Shikimate kinase, which phosphorylates shikimate on the route to aromatic amino acids, poses a problem of mixed chemistry. In this version from Bacteroidota, the site combines glycine-rich loops, charges of both signs and exposed hydrophobic side chains. A binder has to cover the greasy parts while compensating any polar group it takes away from water.

The target sequence: MKTEKNIVYIVGFMGSGKSTAGKKLASSMSWSFIDLDRRIEEVARKTIPRIFSEDGEEHFRKTESEVLKSLTDNNSTIISTGGGTPCHGDNMDYMNETGITVYLKLTPEQLVKRLLNSSGERPLIKDIPDEKLPEFIEKKLALREKYYNKAEIIVDGLSLNIELLRSIIYSKSASR

The starting design, a 66-residue minibinder with three helices: MSLEELFYEFAEEFFEELESAEDAMMLFEFIVEEKGIPGLTLEELKKEFADLYDKGKEKKEKREKQ

Structure prediction before any mutation:
């Protein structure tokens, strides 16, 4: 008999709403929710910026992979991942092997708009040329999106419908 | 403006939209670079960000316990 896999991983770029969507999805499904970044900080007993500054990125990526792989004993769990998690080591392949992956997709333009928020005032970045933030986002997303596109489920992050996503997840689980 | 002032304005404008510390670090580093703030290596910038981030998290945790 095949072991049932009841883990869903949420991947996506900064500003995609992974944690918010993950919490809503978990609540809708009566599943647990784990924020991978929070779990990493608990295991390391320090914040992620501190890990980077004291131990370096290579060490962070090793810790990230180890913590990610320690979560497979969880069942009926939604895991939100960091934006870089799918892009390092064998993490994306591991997540696809052990659960269902969901990419919350937004275009560079949609990500910039969400980060800038329509409240009107951006005093911090008003003296930065208007094209610089979009160029930064587009370049970083282009480096990462080839990993995100390996997700089993790709949904529109701008118009995310939690009940529809839940239905798609249940459909994938039943056909396994 | 000082790096500390920049960090607090950054946190006010962006932390609710950013869900992870790594994403916050990446965006902050971009902003520091574009503003041309002199005298810091990337390594020094990461340390200063970590110091300020930890201080902010400690203050938030104290408020939530009360």
């Amino acid at each position: 008999m095949k072991t049932e896999k009841n883990i869903v991983y949420i991947v996506g770029f900064m500003g995609s709403g992974k944690s918010t969507a993950g919490k809503k999805l978990a609540s809708s499904m009566s599943w647990s929710f784990i924020d991978l970044d929070r779990r990493i900080e608990e295991v390391a007993r320090k914040t992620i910026p501190r890990i980077f500054s004291e131990d370096g990125e290579e060490h962070f990526r090793k810790t990230e992979s180890e913590v990610l792989k320690s979560l497979t004993d969880n069942n009926s769990t939604i895991i939100s991942t960091g934006g870089g998690t799918p892009c390092h080591g064998d993490n994306m392949d591991y997540m696809n092997e052990t659960g269902i992956t969901v990419y919350l997709k937004l275009t560079p333009e949609q990500l910039v708009k969400r980060l800038l928020n329509s409240s009107g005032e951006r005093p911090l970045i008003k003296d930065i040329p208007d094209e610089k933030l979009p160029e930064f986002i587009e370049k970083k997303l282009a480096l990462r999106e080839k990993y995100y596109n390996k997700a089993e489920i790709i949904v529109d992050g701008l118009s995310l419908n939690i009940e529809l996503l839940r239905s798609i997840i249940y459909s994938k689980s039943a056909s396994r | 403006m000082s790096l500390e002032e920049l960090f607090y304005e950054f946190a006010e404008e962006f932390f609710e939209e950013l869900e992870s510390a790594e994403d916050a670090m990446m965006l902050f580093e971009f902003i520091v670079e574009e503003k041309g703030i002199p005298g810091l290596t990337l390594e020094e910038l990461k340390k200063e960000f970590a110091d300020l981030y930890d201080k902010g998290k400690e203050k938030k945790e104290k408020r939530e316990k009360q």

Every structure and binding outcome here is predicted, and none is measured. Each mutant is built on the best design so far, called the template, and compared with it.

## Positions 13, 35 and 50

Glu13Phe/Lys35Met/Ala50Gln underperforms the starting design in silico by a wide margin and is dropped. Phe13 trades the target's Arg122, Pro123 and Leu124 for Ser118 and Ser119. Met35 loses lysine's salt bridge to target Asp127 and its hydrogen bond to the Leu124 backbone, while Gln50 adds a hydrogen bond to target Ser53. Contacts shift elsewhere too, so no single swap can take the blame.

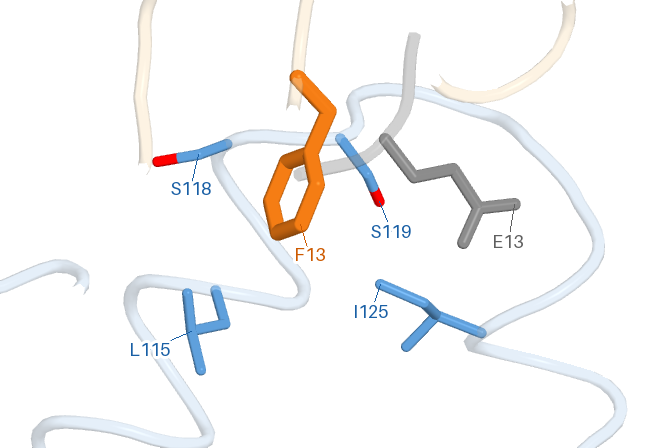
Glu13Phe near target Ser118 and Ser119, with the old binder laid onto the new pose, the old side chain gray, the new one orange and target residues blue. These views use one predicted model apiece and draw its polar contacts as dashes; the description keeps to bonds found in a majority of the models.

## Positions 14, 25 and 35

Phe14Ile/Met25Val/Lys35Met is predicted to diminish binding, so the template stands. Ile14 no longer reaches target Leu124, and Met35 keeps only its contact with target Ile128. Val25 still meets the target's Pro49 and Phe52. Thinner coverage of the target loop around Leu124 may contribute.

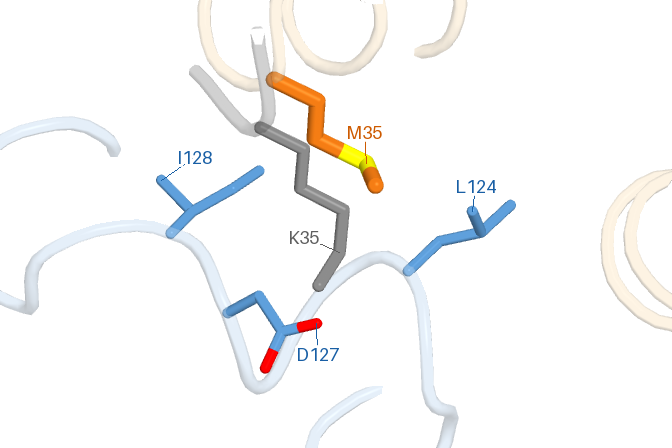
Lys35Met beside target Leu124, Asp127 and Ile128.

## Replacing three acids

Glu13Gln/Glu17Lys/Asp23Asn leaves predicted binding about the same and is not kept. Gln13 only grazes the target loop that glutamate lay against. Lys17 gains a hydrogen bond to the target's Leu115 backbone but approaches its positive Arg122, and Asn23 stays on target Met14. Gains and losses may cancel.

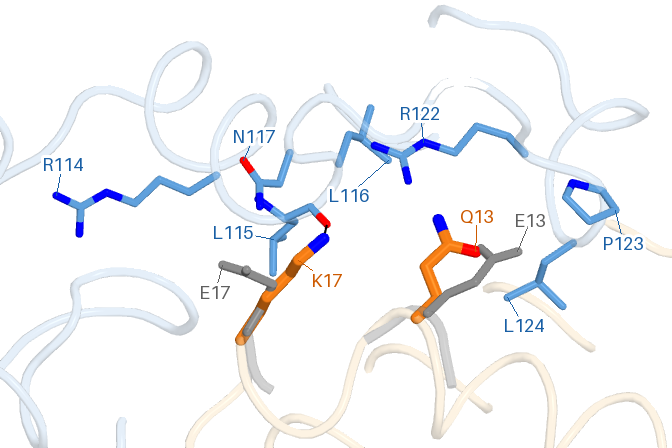
Glu17Lys and Glu13Gln with target Leu115, Arg122 and Leu124.

## Positions 13, 20 and 27

Glu13Leu/Ser20Asp/Leu27Phe performs much like the template in silico, and is set aside. Leu13 retains contact with target Leu124. In the binder's loop, Asp20 forms a salt bridge with target Lys18, perhaps offset by repulsion from target Asp37. On helix 2, Phe27 exchanges the target's Phe136 for Met14 and Leu133.

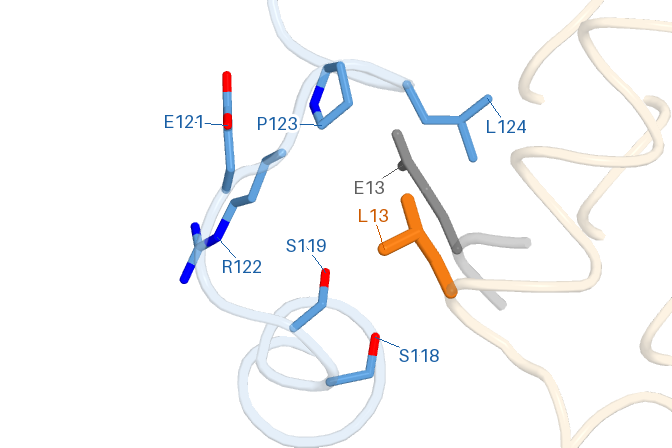
Glu13Leu alongside target Ser118, Ser119 and Leu124.

## Positions 21, 35 and 57

Ala21Pro/Lys35Leu/Lys57Arg is predicted to boost binding and becomes the template. Pro21 keeps alanine's contacts with target Ile48 and Pro49 and adds Asp37. Proline often suits a helix's first turn, so it may also steady helix 2. Arg57 preserves the salt bridge to target Glu41 and reaches Thr47, though it nears the target's positive Arg38.

Leu35 rests on target Ile128 without lysine's polar bonds, which therefore seem dispensable here. The credit belongs to the swaps as a set.

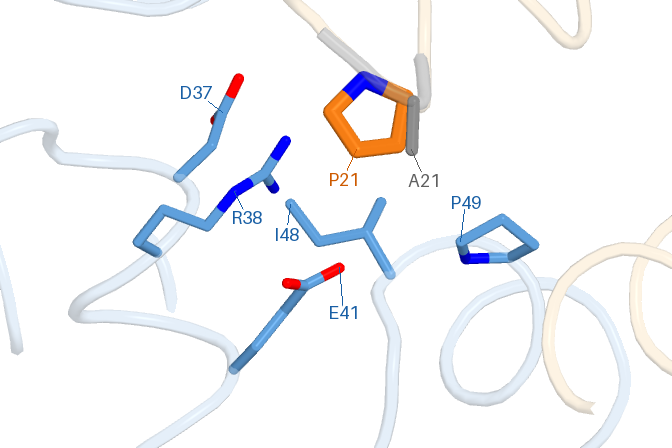
Ala21Pro with target Asp37, Ile48 and Pro49.

## Positions 10, 19 and 30

By the model, Phe10Leu/Glu19Tyr/Phe30Lys is about as likely to bind as the new template, which stays. Tyr19 gives up glutamate's hydrogen bonds to target Lys18, Ser19 and Thr20, but settles against the target's Met14 and Leu115, possibly in compensation. Leu10 moves from target Leu124 to Arg122, and Lys30 retains only target Phe136.

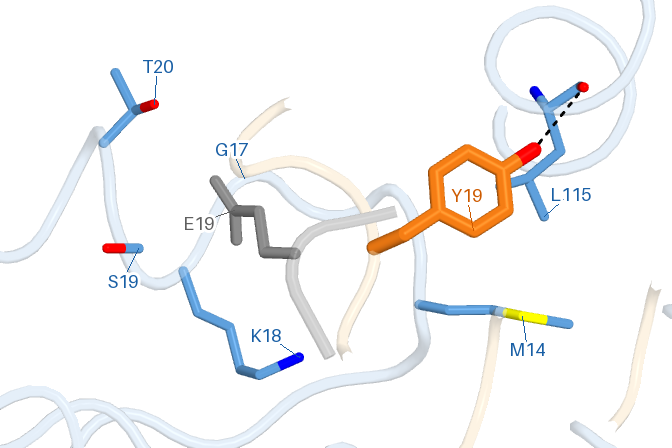
Glu19Tyr among target Met14, Lys18, Ser19, Thr20 and Leu115.

## Positions 13, 23 and 57

With Glu13Leu/Asp23Ile/Arg57Tyr, predicted binding diminishes, and the swaps are discarded. Ile23 still touches target Met14 but cannot replace aspartate's salt bridge to Arg144. Tyr57 likewise keeps target Thr47 and loses the bridge to Glu41, while Leu13 shifts from target Leu124 to Leu115. Putting largely hydrophobic groups beside those charges is a plausible cost.

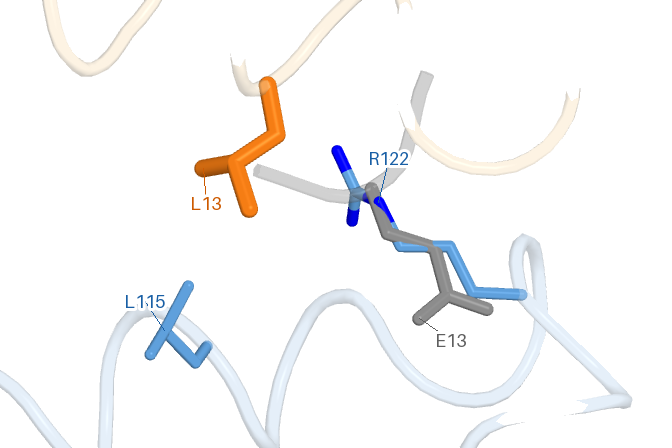
Glu13Leu near target Leu115 and Arg122, with the old binder laid onto the new pose.

## Positions 14, 18 and 56

Phe14Gln/Leu18Ile/Gly56Tyr outperforms the template in silico, and all three swaps carry forward. Where Phe14 lay against target Leu116 and Leu124, glutamine's amide hydrogen bonds to the target's Leu115 backbone. Ile18 leaves target Leu115 but stays on Met14. Binder Leu27 also reaches that methionine, and binder Glu17 gains a backbone-to-backbone hydrogen bond with target Gly15, suggesting a closer fit to this loop.

Neither glycine nor tyrosine at binder position 56 holds a target contact, so any effect there is presumably indirect.

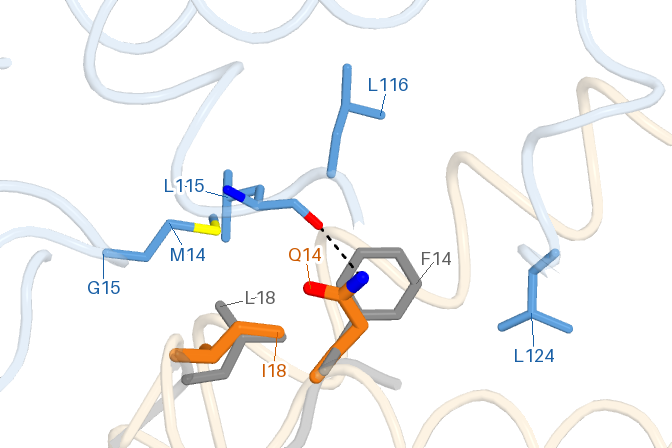
Leu18Ile and Phe14Gln with target Met14, Gly15, Leu115, Leu116 and Leu124.

## Positions 2, 8 and 13

Ser2Thr/Tyr8Asp/Glu13Asn makes little difference to predicted binding and is not adopted. Binder positions 2 and 8 have no lasting target contact before or after, and Asn13, like the glutamate in this template, merely brushes target Arg122. These swaps probably have little interface to disturb.

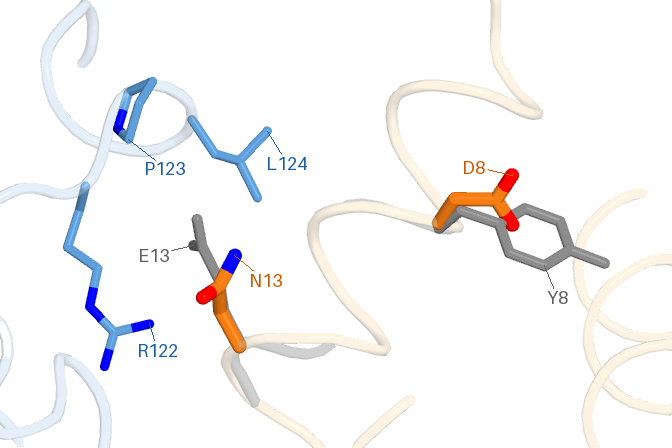
Glu13Asn and Tyr8Asp, shown with target Arg122, Pro123 and Leu124.

## Positions 22, 27 and 50

The model finds Glu22Asp/Leu27Phe/Ala50Arg less likely to bind, so the template holds. The shorter Asp22 keeps the salt bridge to target Arg61, but now lies near the target's Asp37 instead of Glu57 and Glu64. Phe27 adds target Leu133. The binder's new Arg50 hydrogen bonds to target Ser53 yet sits close to the target's own Arg50. Bulk or repulsion there could outweigh the added contacts.

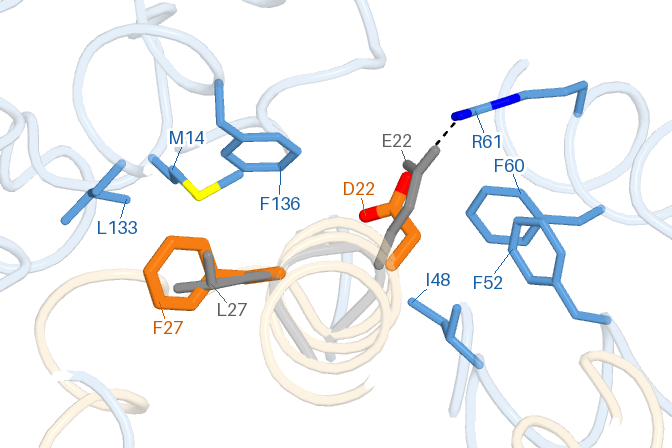
Glu22Asp and Leu27Phe with target Met14, Phe52, Arg61, Leu133 and Phe136.

## Positions 10, 25 and 26

Phe10Ser/Met25Leu/Met26Glu underperforms in silico and goes no further. Ser10 still touches target Leu124, but Leu25 loses target Pro49. Glu26 trades methionine's packing against target Phe136 and Lys140 for salt bridges to Lys140 and Arg144, and binder Leu27 also slips off Phe136. The new charge pairs may not repay the lost hydrophobic contact and the cost of stripping water from a carboxylate.

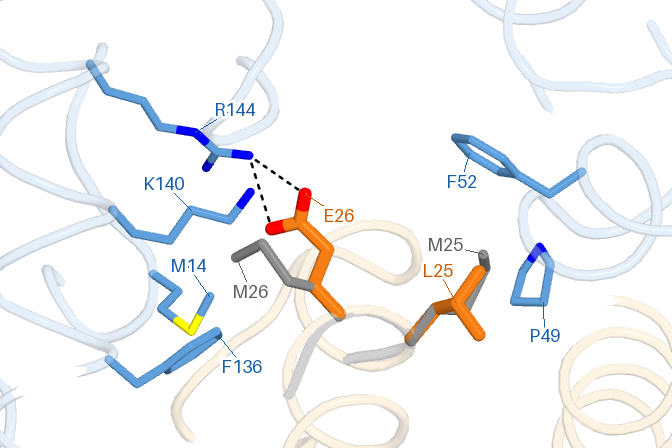
Met26Glu and Met25Leu with target Pro49, Phe52, Phe136, Lys140 and Arg144.

## Positions 19, 50 and 54

Glu19His/Ala50Asp/Asp54Lys is predicted to diminish binding sharply, and the template is unchanged. His19 loses glutamate's hydrogen bonds to the backbone of target Lys18 and Ser19 and, unlike the earlier tyrosine, finds no steady replacement. Lys54 forfeits a hydrogen bond to target Thr47 and turns a salt bridge with target Arg50 into likely repulsion. Asp50 keeps alanine's contacts without forming a bridge to that arginine.

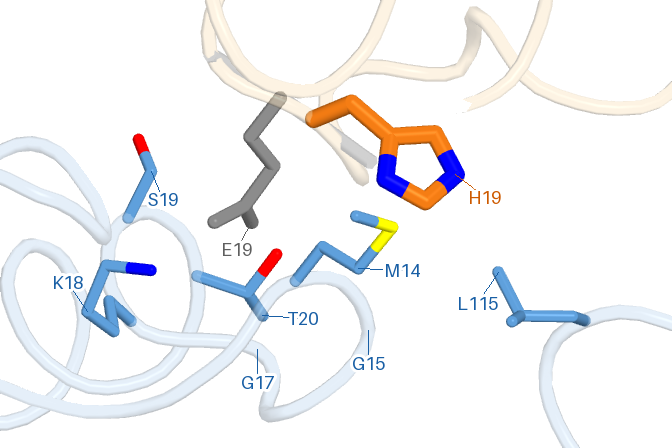
Glu19His beside target Gly17, Lys18, Ser19 and Thr20.

## Positions 10, 22 and 30

Phe10His/Glu22Pro/Phe30Met is less likely to bind, by the model, and is passed over. Pro22 lies against the target's Ile48, Phe52 and Phe60 but sacrifices the salt bridge to Arg61. Met30 loses the ring's contact with target Lys132, while His10 adds a hydrogen bond to the target's Leu124 backbone. Depriving target Arg61 of its acidic partner is one possible cause.

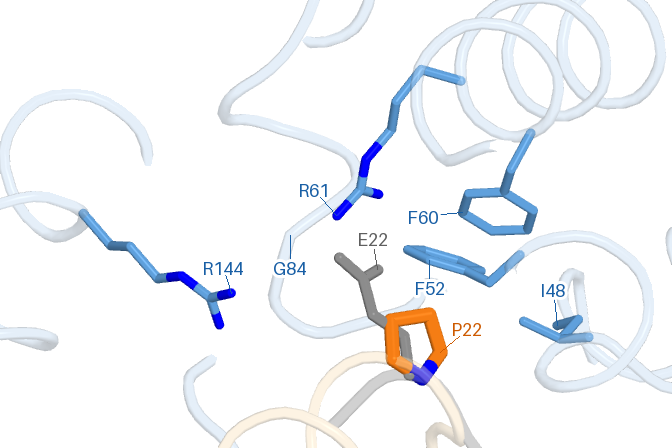
Glu22Pro among target Ile48, Phe52, Phe60 and Arg61.

## Positions 10, 50 and 51

In silico, Phe10Trp/Ala50Leu/Asp51Ser greatly underperforms the template and is dropped. Trp10 moves from target Leu124 to Ile125. On helix 3, Leu50 extends to target Ser53, and neutral Ser51 loses the salt bridge with target Arg50. Extra bulk and weaker charge pairing may together unsettle this patch.

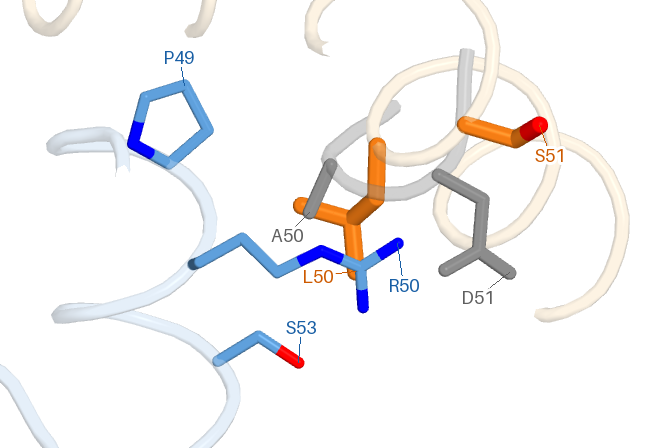
Ala50Leu and Asp51Ser with target Pro49, Arg50 and Ser53.

## Positions 18, 34 and 50

Ile18Lys/Glu34Arg/Ala50Val makes binding far less likely, by the model, so the template remains. Charged Lys18 abandons isoleucine's hydrophobic contact with target Met14, and binder Glu17 loses its backbone bond to target Gly15. Arg34 keeps target Ile128 but leaves the similarly charged Lys132. Val50 touches the same residues as alanine, so the contacts explain no penalty there, although valine generally suits helices less well.

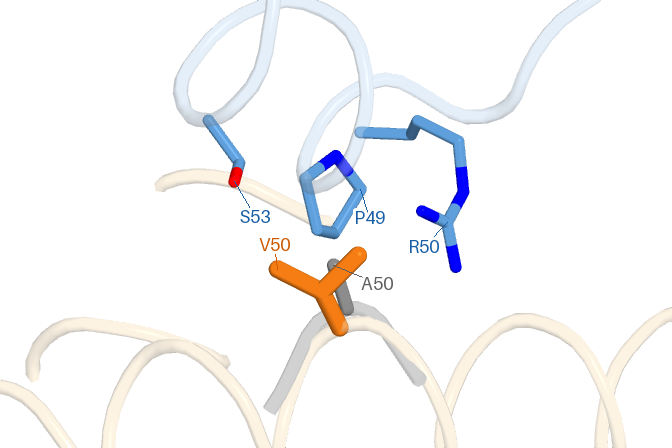
Ala50Val beside target Pro49, Arg50 and Ser53.

## What the predictions favor

The best design carries Ala21Pro/Lys35Leu/Lys57Arg and Phe14Gln/Leu18Ile/Gly56Tyr. It outperforms the start in silico, and its interface is predicted with confidence.

Its sequence: MSLEELFYEFAEEQFEEIESPEDAMMLFEFIVEELGIPGLTLEELKKEFADLYDKYREKKEKREKQ

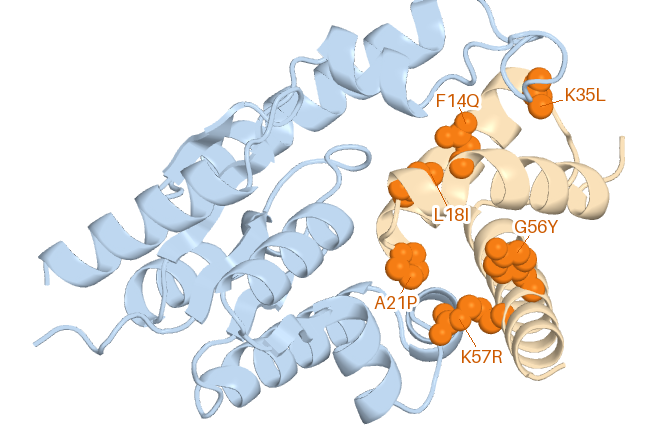
The whole final complex, with the target pale blue, the binder pale orange and side chains that differ from the start as orange spheres.

Because the swaps always come in groups, preferences at single positions are inferences. The predictions favor a hydrophobic face on binder helix 2: Pro21 and Met25 against the target's Ile48, Pro49 and Phe52 patch, Met26, Leu27 and Phe30 around target Phe136, and Leu35 on target Ile128. On helix 1, they favor an aliphatic residue at 18 for target Met14, alongside a polar Gln14 that bonds to the target's backbone.

Around that face, they favor matched charges: binder Glu22 with target Arg61, binder Asp23 with target Arg144, binder Asp51 and Asp54 with target Arg50, and binder Arg57 with target Glu41. Binder Glu19 suits the backbone of target Lys18 and Ser19, though a tyrosine that finds other partners is tolerated. Binder positions 2, 8 and 13 appear fairly permissive.

The predictions argue against putting charges at the binder's hydrophobic positions 18 and 26, or removing the acids that face target arginines. They also favor keeping a small alanine at binder position 50, against target Pro49 and Arg50: every mutant with something larger there underperforms in silico, whether that side chain is polar, charged or hydrophobic.